Our target is nucleoside-diphosphate kinase from the Rhizobium/Agrobacterium group: MSSLHRTMPVIGATDFQTLSRLTIVALSNDFDVGPDLSDKLENLWVLADDQVSTDTVCLGSTVSYEVDGEKRQVTVVLPDEVRVDAAHLSVLTPLGVALLGLKPGDRGEWNSRDGRQHQLTVVSVDRAGQRWAVASLAANNQ

Our starting antibody Fv, with VH and VL each numbered sequentially, is: VH: QVQLQESGPGLVKPSQTLSLTCSFSGFARPFSYMVAGWIRQPSGKGLEWLAYIKSDGSTNYNPSLKSRLTISKDTSKNQVSLKITSVTAADTAVYFCARIIIYTAHYWGQGTLVTVSS VL: DIQMTQSTSSLSASVGDRVTITCRASQRILVFLAWYQQKPGKAVKLLIYYTKDLRSGVPSRFSGSGSGTDYTLTISSLQQEDFATYFCQQSFSPHYTFGQGTKLEIK

The two are predicted to dock like this:
Amino acid sequence: MSSLHRTMPVIGATDFQTLSRLTIVALSNDFDVGPDLSDKLENLWVLADDQVSTDTVCLGSTVSYEVDGEKRQVTVVLPDEVRVDAAHLSVLTPLGVALLGLKPGDRGEWNSRDGRQHQLTVVSVDRAGQRWAVASLAANNQ
Amino acid sequence: QVQLQESGPGLVKPSQTLSLTCSFSGFARPFSYMVAGWIRQPSGKGLEWLAYIKSDGSTNYNPSLKSRLTISKDTSKNQVSLKITSVTAADTAVYFCARIIIYTAHYWGQGTLVTVSS
Amino acid sequence: DIQMTQSTSSLSASVGDRVTITCRASQRILVFLAWYQQKPGKAVKLLIYYTKDLRSGVPSRFSGSGSGTDYTLTISSLQQEDFATYFCQQSFSPHYTFGQGTKLEIK
Repeated sequence: MSSLHRTMPVIGATDFQTLSRLTIVALSNDFDVGPDLSDKLENLWVLADDQVSTDTVCLGSTVSYEVDGEKRQVTVVLPDEVRVDAAHLSVLTPLGVALLGLKPGDRGEWNSRDGRQHQLTVVSVDRAGQRWAVASLAANNQ
Repeated sequence: QVQLQESGPGLVKPSQTLSLTCSFSGFARPFSYMVAGWIRQPSGKGLEWLAYIKSDGSTNYNPSLKSRLTISKDTSKNQVSLKITSVTAADTAVYFCARIIIYTAHYWGQGTLVTVSS
Repeated sequence: DIQMTQSTSSLSASVGDRVTITCRASQRILVFLAWYQQKPGKAVKLLIYYTKDLRSGVPSRFSGSGSGTDYTLTISSLQQEDFATYFCQQSFSPHYTFGQGTKLEIK
């Protein structure tokens, strides 16, 4: 059985805490994605922030992925950070949940609102937008 | 209104099997995604985790009690159950069920006292 | 398995006091530390999860801190309703464990 499970995807402790607070709120307000995000977070291995590889999808990551041969790109953000003039994807969506913790070459699955299952393959992850790096810099501004 | 309600026998004789059930109500989403567990507290003592069952059906047991514990859930009835075999007086305690959200027990039942006595 | 130690089993204090309750883990547990409050005849109540995150509806006079192995729960100005037993709990390991509890009594 252990040979059927690959190494668990990882998440940094700061993102884990942020997303867990968001999940608790989502569950309290009965958002459909709340249970999916809860399950996802319980299947991620939490590491200290500086131990998370740069190619792991986290909050702030810009992710290039492929669905049915079509390439797409999004930046994964918190719901209140979505900007009209950017290719932002709220983490409080089925796709946003599916992307968390993935690395290039990983496959993810999510269900659209009509119940159809979709699959993606992660092509690349750009660390430049990762939130834990921003949080470290913010500590210097106090 | 979120509610968890334990149900148990009150009194169990030594060597028998203790069976507990917890009913979940007031949740808008299906019970199948929930993580649920059992904690006990002997009189005047601390809290002890017994077992929990995750959304995918996988289980974790207190290793000192593992051979005697079985946790299961019935999604059609919104229930989680715990069985403890071969009980002794040391199993006398108040038993709590809980809903676990991302490694923390956010909702607890009121508890049910089980006494093991001949 | 991870042992959680609350070295103080009982603590006496007066309304208005600042109270600190400590909890020590036998190994590093990252953020995976929760605090619960238990009063006789009432359900156990989660106060703080992930070391410092306050559960909705818990008064702001409660706070948590710590890292590595050493964790604290602080009540900044003790109120009458805060007299209870407080438990810490780790969830870093799949085998969750509680501290022994600290009973906070009226002086």

Every structure here is computed rather than measured, so take each effect on binding as a prediction.

Given VH p.Tyr33Arg, predicted binding to the target rises sharply. Tyrosine at this CDR-H1 position rests against target Pro35. Arginine keeps that contact and adds salt bridges to target Asp36 and Asp39, so the likely benefit is a long, positive side chain reaching an acidic patch. This mutant becomes the incumbent, the best design so far, on which we build.

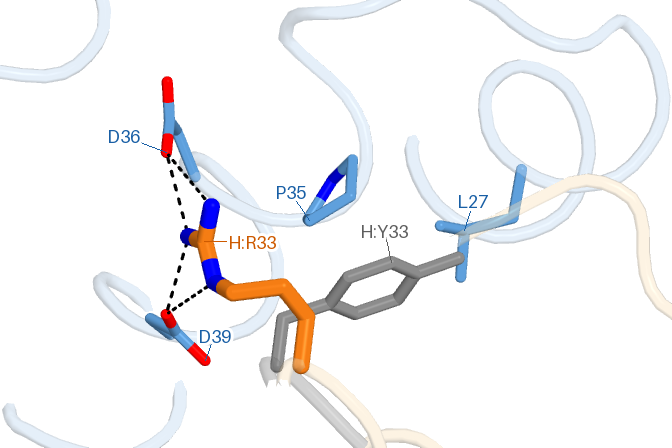
VH p.Tyr33Arg is shown with the old side chain gray, the new one orange, and target Leu27, Pro35, Asp36 and Asp39 blue. Only one of the repeated predictions is pictured each time, with dashes for its possible hydrogen bonds; a bond that most other predictions lack is treated as absent in the text.

Owing to VH p.Tyr103Lys and VL p.Thr51Val, the modeled complex strengthens. In CDR-H3, lysine gives up the tyrosine's contact with target Phe16 but stays against Glu42, where its charge may suit the acid. VH Lys54 gains contacts with target Glu42 and Asn43, while VH Arg29 loses its salt bridge to target Asp32. VL position 51 has no stable contact either way, but we cannot divide the credit. Both replacements carry forward.

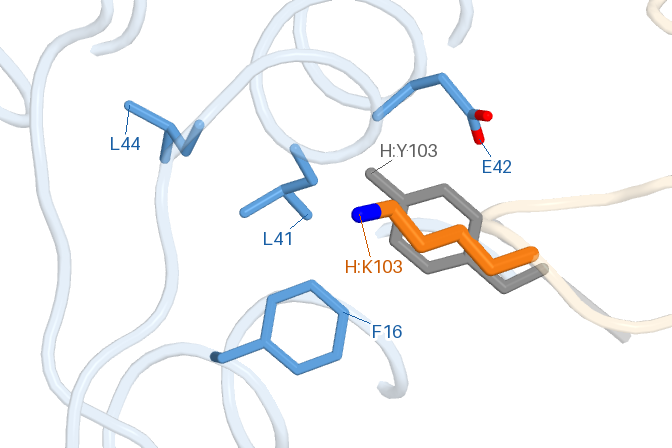
VH p.Tyr103Lys appears with target Phe16, Leu41, Glu42 and Leu44.

We set VH p.Ile102Lys against the incumbent, and its predicted binding is far inferior. This CDR-H3 isoleucine nestles among target Phe16, Ser20, Thr23, Ser38 and Leu41. The lysine cannot be placed reliably, so we can only infer that burying a charge in this partly nonpolar site is costly. We keep isoleucine.

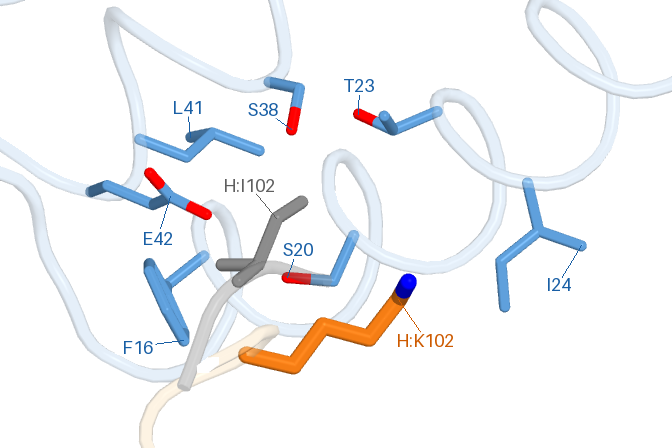
VH p.Ile102Lys is drawn among target residues including Phe16, Ser20, Thr23, Ser38 and Leu41.

With VH p.Asp56Ala in place, computed binding stays about level. Neither side chain at this CDR-H2 position holds on to the target, so there is probably little to lose. VH Arg29 picks up contacts with target Asp30 and Phe31 to no evident benefit, and the incumbent stands.

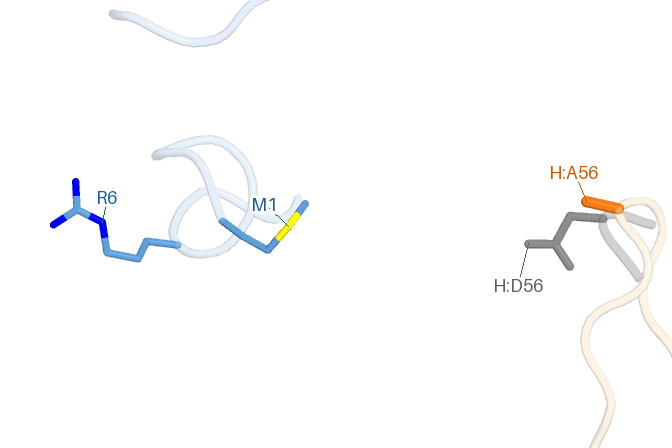
Here is VH p.Asp56Ala with target Met1 and Arg6.

Given VH p.Ser55Tyr and VH p.Lys103Asn, expected binding drops. In CDR-H2, tyrosine preserves the serine's hydrogen bond to target Asp39 and also leans on that residue. The short asparagine, however, only grazes target Glu42, and VH Lys54 stops packing there too. A looser grip on Glu42 is a plausible cause, though the tyrosine's bulk may contribute. Neither replacement is kept.

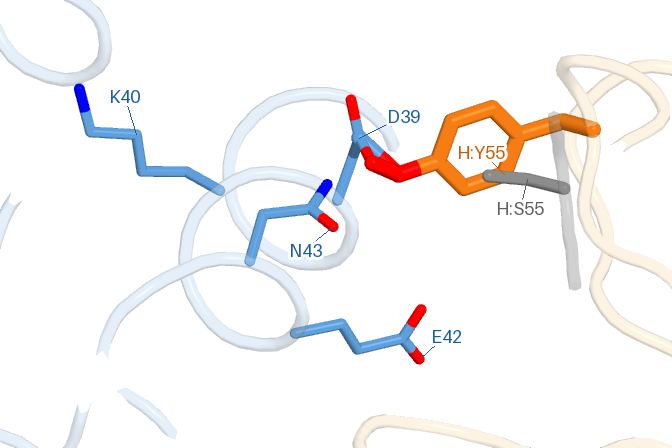
VH p.Ser55Tyr is shown with target Asp39, Lys40, Glu42 and Asn43.

After VH p.Gly57Trp and VH p.Arg99Tyr, the complex is predicted to hold much as before. Position 57, in CDR-H2, makes no lasting target contact even as tryptophan, and position 99, in CDR-H3, loses only a faint touch on target Leu27. A new salt bridge from VH Arg29 to target Asp39 brings no net advantage, so we stay with the incumbent.

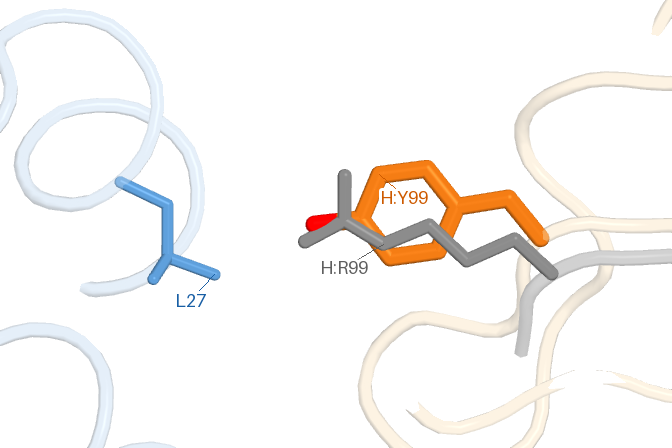
VH p.Arg99Tyr appears with target Leu27.

The mutant carrying VL p.Leu30Trp and VL p.Tyr50Gln is compared with the incumbent, and its modeled binding is inferior. In CDR-L1, leucine lies along target Val46, Leu47 and Ala48, whereas tryptophan finds no steady partner. In CDR-L2, tyrosine covers target Phe16, Gln17 and Ser20; glutamine keeps Gln17 and hydrogen-bonds to Ser20, but loses Phe16. Both shed nonpolar contact, so either could be responsible, and we discard the pair.

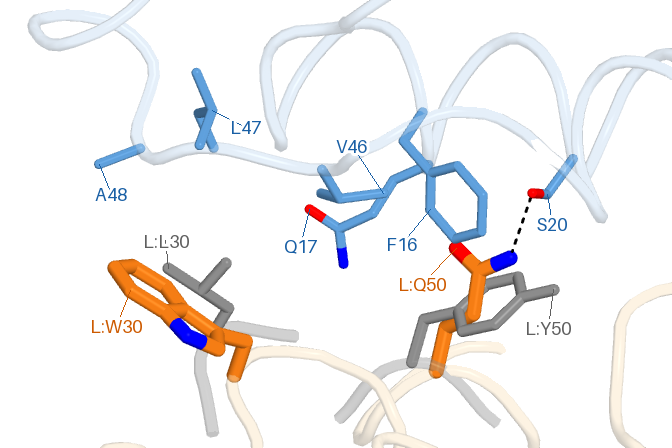
VL p.Tyr50Gln and VL p.Leu30Trp are drawn with target Phe16, Gln17, Ser20, Val46, Leu47 and Ala48.

With VH p.Ala28Ser and VL p.Phe32Leu in place, predicted binding rises. The direct contacts do not tell us why: serine in CDR-H1 skims target Asp30 as alanine does, and leucine in CDR-L1 meets target Phe16 and Val46 as phenylalanine does. Elsewhere, VH Val35 and the backbone of VH Ile102 engage target Glu42, and VH Lys103 reaches target Phe16. Perhaps the interface settles a little differently. This double mutant is our new incumbent.

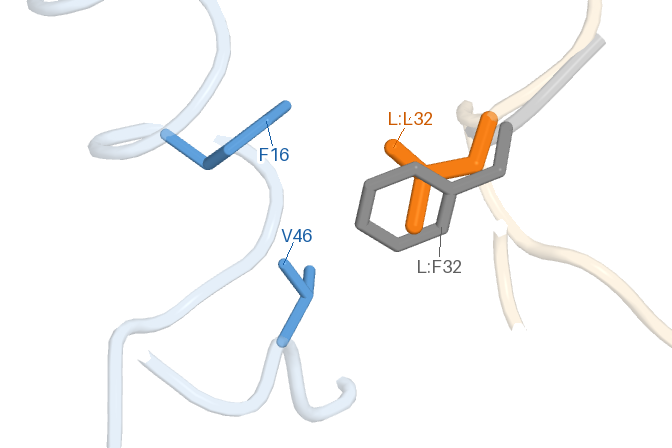
Here is VL p.Phe32Leu with target Phe16 and Val46.

Given VH p.Arg33Lys and VL p.Leu32Ala, computed binding drops. Lysine retains target Pro35 and Asp36 but not the salt bridge to Asp39, plausibly because its amine cannot span what arginine's broad guanidinium group can. Alanine, meanwhile, seems too short to reach target Phe16 and Val46. We cannot separate these losses, and the incumbent remains.

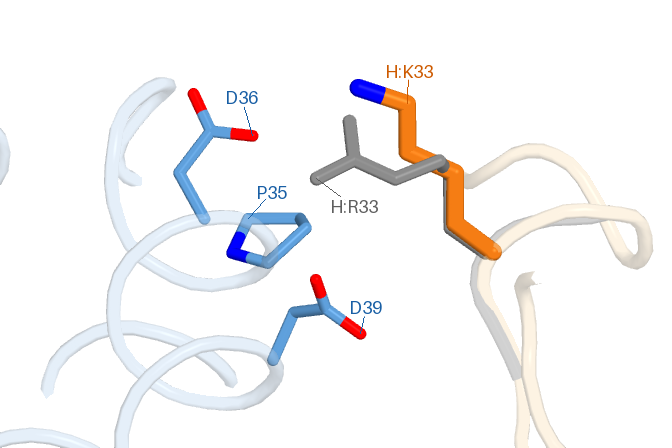
VH p.Arg33Lys is shown with target Pro35, Asp36 and Asp39.

Following VL p.Leu32Phe and VL p.Asp53Asn, the modeled complex stays about as strong. Phenylalanine returns to the same partners that leucine has. In CDR-L2, asparagine trades the salt bridge with target Arg21 for hydrogen bonds to Arg21 and the Gln17 backbone. That may be an even exchange, or the replacements may offset each other. Neither goes forward.

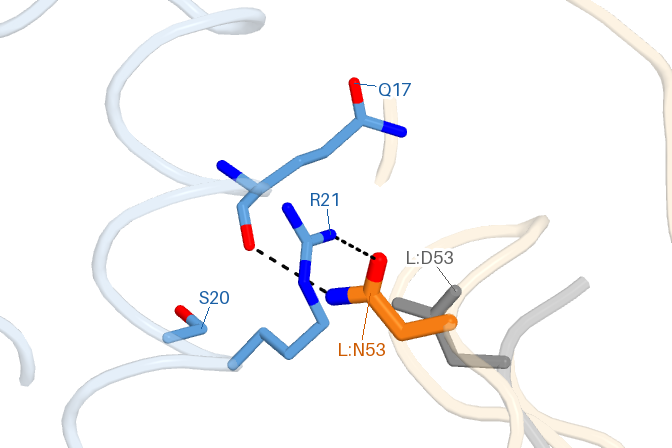
VL p.Asp53Asn appears with target Gln17, Ser20 and Arg21.

We weigh VH p.Arg29Tyr against the incumbent, and its predicted binding is essentially indistinguishable. This CDR-H1 arginine pairs with target Asp30, hydrogen-bonds to the Phe31 backbone and touches Pro35; tyrosine simply lies against Leu27 and Pro35. The arginine's partners shift from mutant to mutant, which suggests that its polar contacts are loosely held. The incumbent is unchanged.

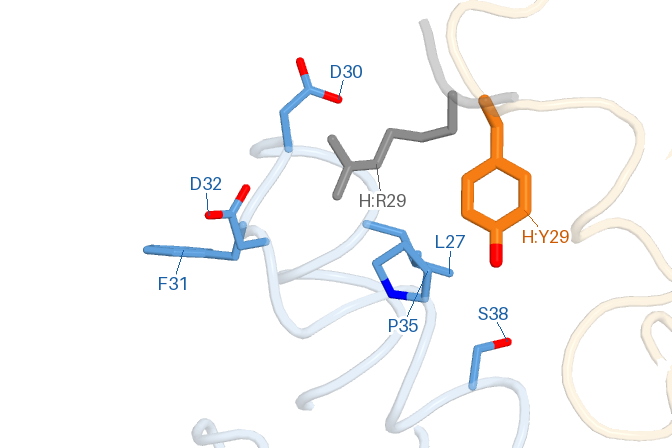
VH p.Arg29Tyr is drawn with target residues including Leu27, Asp30, Phe31 and Pro35.

With VH p.Lys103Tyr and VL p.Leu30His in place, expected binding falls steeply. Tyrosine still meets target Phe16 and Glu42 and bonds to the nearby backbone, but VH Val35 and Lys54 no longer pack against Glu42. The more polar histidine keeps target Ala48 while losing Val46 and Leu47. The cost may come from either site or both, and we keep neither replacement.

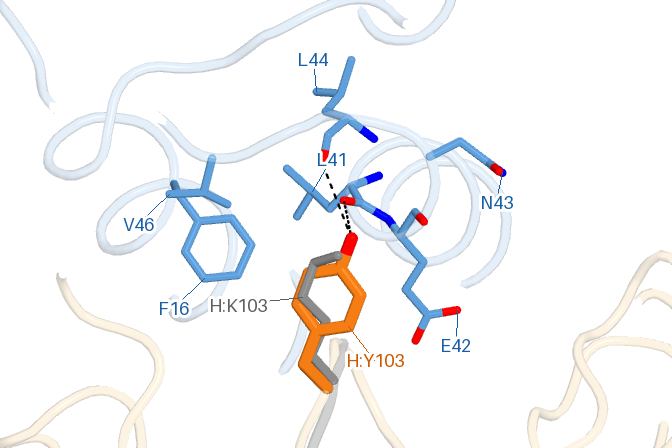
Here is VH p.Lys103Tyr with target Phe16, Leu41, Glu42, Asn43, Leu44 and Val46.

Given VH p.Lys103Asp and VL p.Asp53Trp, predicted binding stays roughly level. Aspartate loses the lysine's bonds to target Glu42 and Leu44 and merely brushes Phe16. Tryptophan gives up the salt bridge to target Arg21, but spreads over Arg21 and Gln17, while VH Lys54 and Ser55 form new hydrogen bonds to target Glu42. These gains may compensate, so we cannot call a positive charge at VH position 103 essential. The incumbent holds.

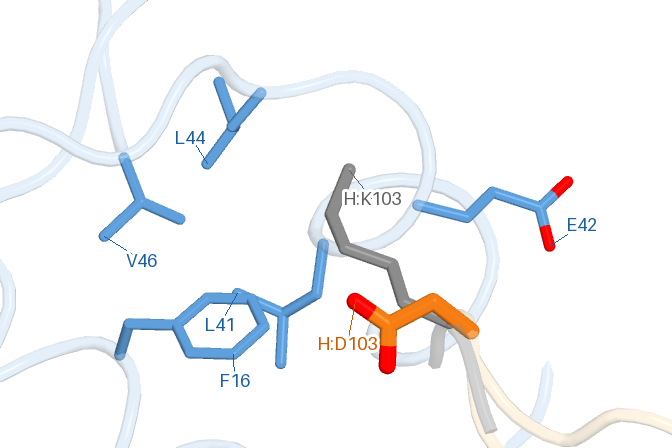
VH p.Lys103Asp is shown with target Phe16, Leu41, Glu42, Leu44 and Val46.

After VL p.Phe92Met, the computed complex is about as stable as before. Either side chain at this CDR-L3 position makes only glancing contact with target Val46, as we might expect at a tolerant rim. VL Pro94 gains contact with target Trp45 without apparent effect, and the replacement is not retained.

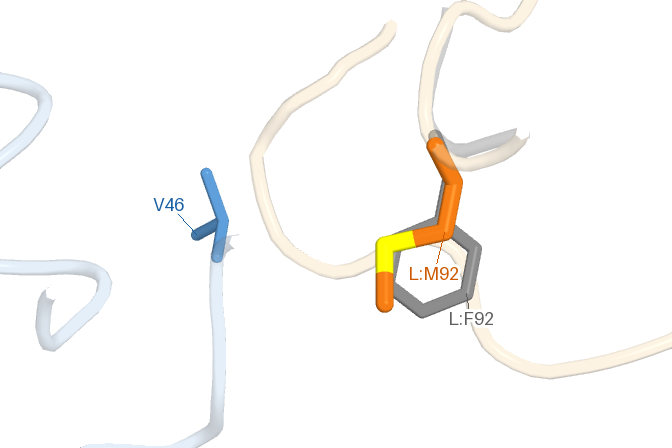
VL p.Phe92Met appears with target Val46.

The mutant with VH p.Lys54Tyr and VL p.Val31Ser is set against the incumbent, and its modeled binding is far inferior. In CDR-H2, lysine lies against target Glu42 and hydrogen-bonds to Asn43, while tyrosine hardly engages either. In CDR-L1, valine covers target Ala13 and Gln17, while serine just grazes Gln17. VL Tyr50 also loses its backbone hydrogen bond to target Gln17. Lost charge complementarity and lost packing may both matter, and we reject the pair.

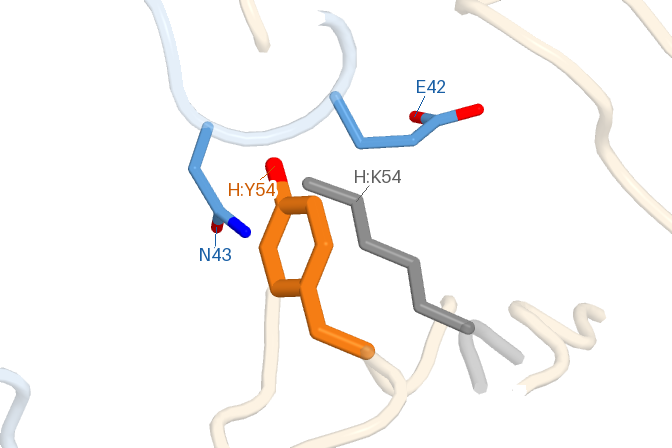
VH p.Lys54Tyr is drawn with target Glu42 and Asn43.

Our best design overall therefore carries VH p.Ala28Ser, p.Tyr33Arg and p.Tyr103Lys, together with VL p.Phe32Leu and p.Thr51Val. It is predicted to bind far better than the start, with a confidently modeled interface, and its sequence is: VH: QVQLQESGPGLVKPSQTLSLTCSFSGFSRPFSRMVAGWIRQPSGKGLEWLAYIKSDGSTNYNPSLKSRLTISKDTSKNQVSLKITSVTAADTAVYFCARIIIKTAHYWGQGTLVTVSS VL: DIQMTQSTSSLSASVGDRVTITCRASQRILVLLAWYQQKPGKAVKLLIYYVKDLRSGVPSRFSGSGSGTDYTLTISSLQQEDFATYFCQQSFSPHYTFGQGTKLEIK

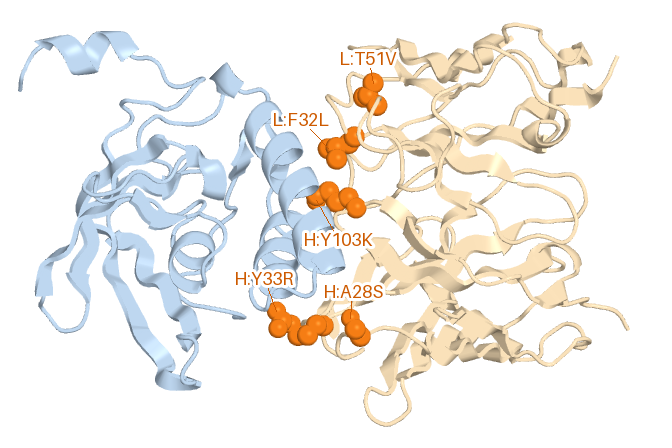
The whole final complex shows the target in pale blue and the binder in pale orange, with side chains that differ from the start as orange spheres.

So what does this target want? The predictions most clearly favor arginine at VH 33, reaching target Asp36 and Asp39, and a nonpolar side chain such as isoleucine at VH 102, beside target Phe16 and Leu41. Each has the support of a single replacement.

The evidence from pairs is less direct. Around target Glu42 and Asn43, it favors lysines at VH 54 and 103, although aspartate at 103 is tolerated alongside VL Trp53. Across target Ala13, Phe16, Gln17 and Val46 through Ala48, it favors the aliphatic VL Leu30, Val31 and Leu32 and the aromatic VL Tyr50, with leucine's edge over phenylalanine at VL 32 uncertain.

The predictions argue against lysine at VH 102 and, more tentatively, against tyrosine at VH 54, rings at VL 30, very small side chains at VL 31 and 32, and losing the ring at VL 50. Expect little from replacements like those tried at VH 29, 56, 57 and 99 or VL 92. The favored binder brings positive side chains to the target's acidic helix and closely fitted nonpolar ones to the surface around its Phe16.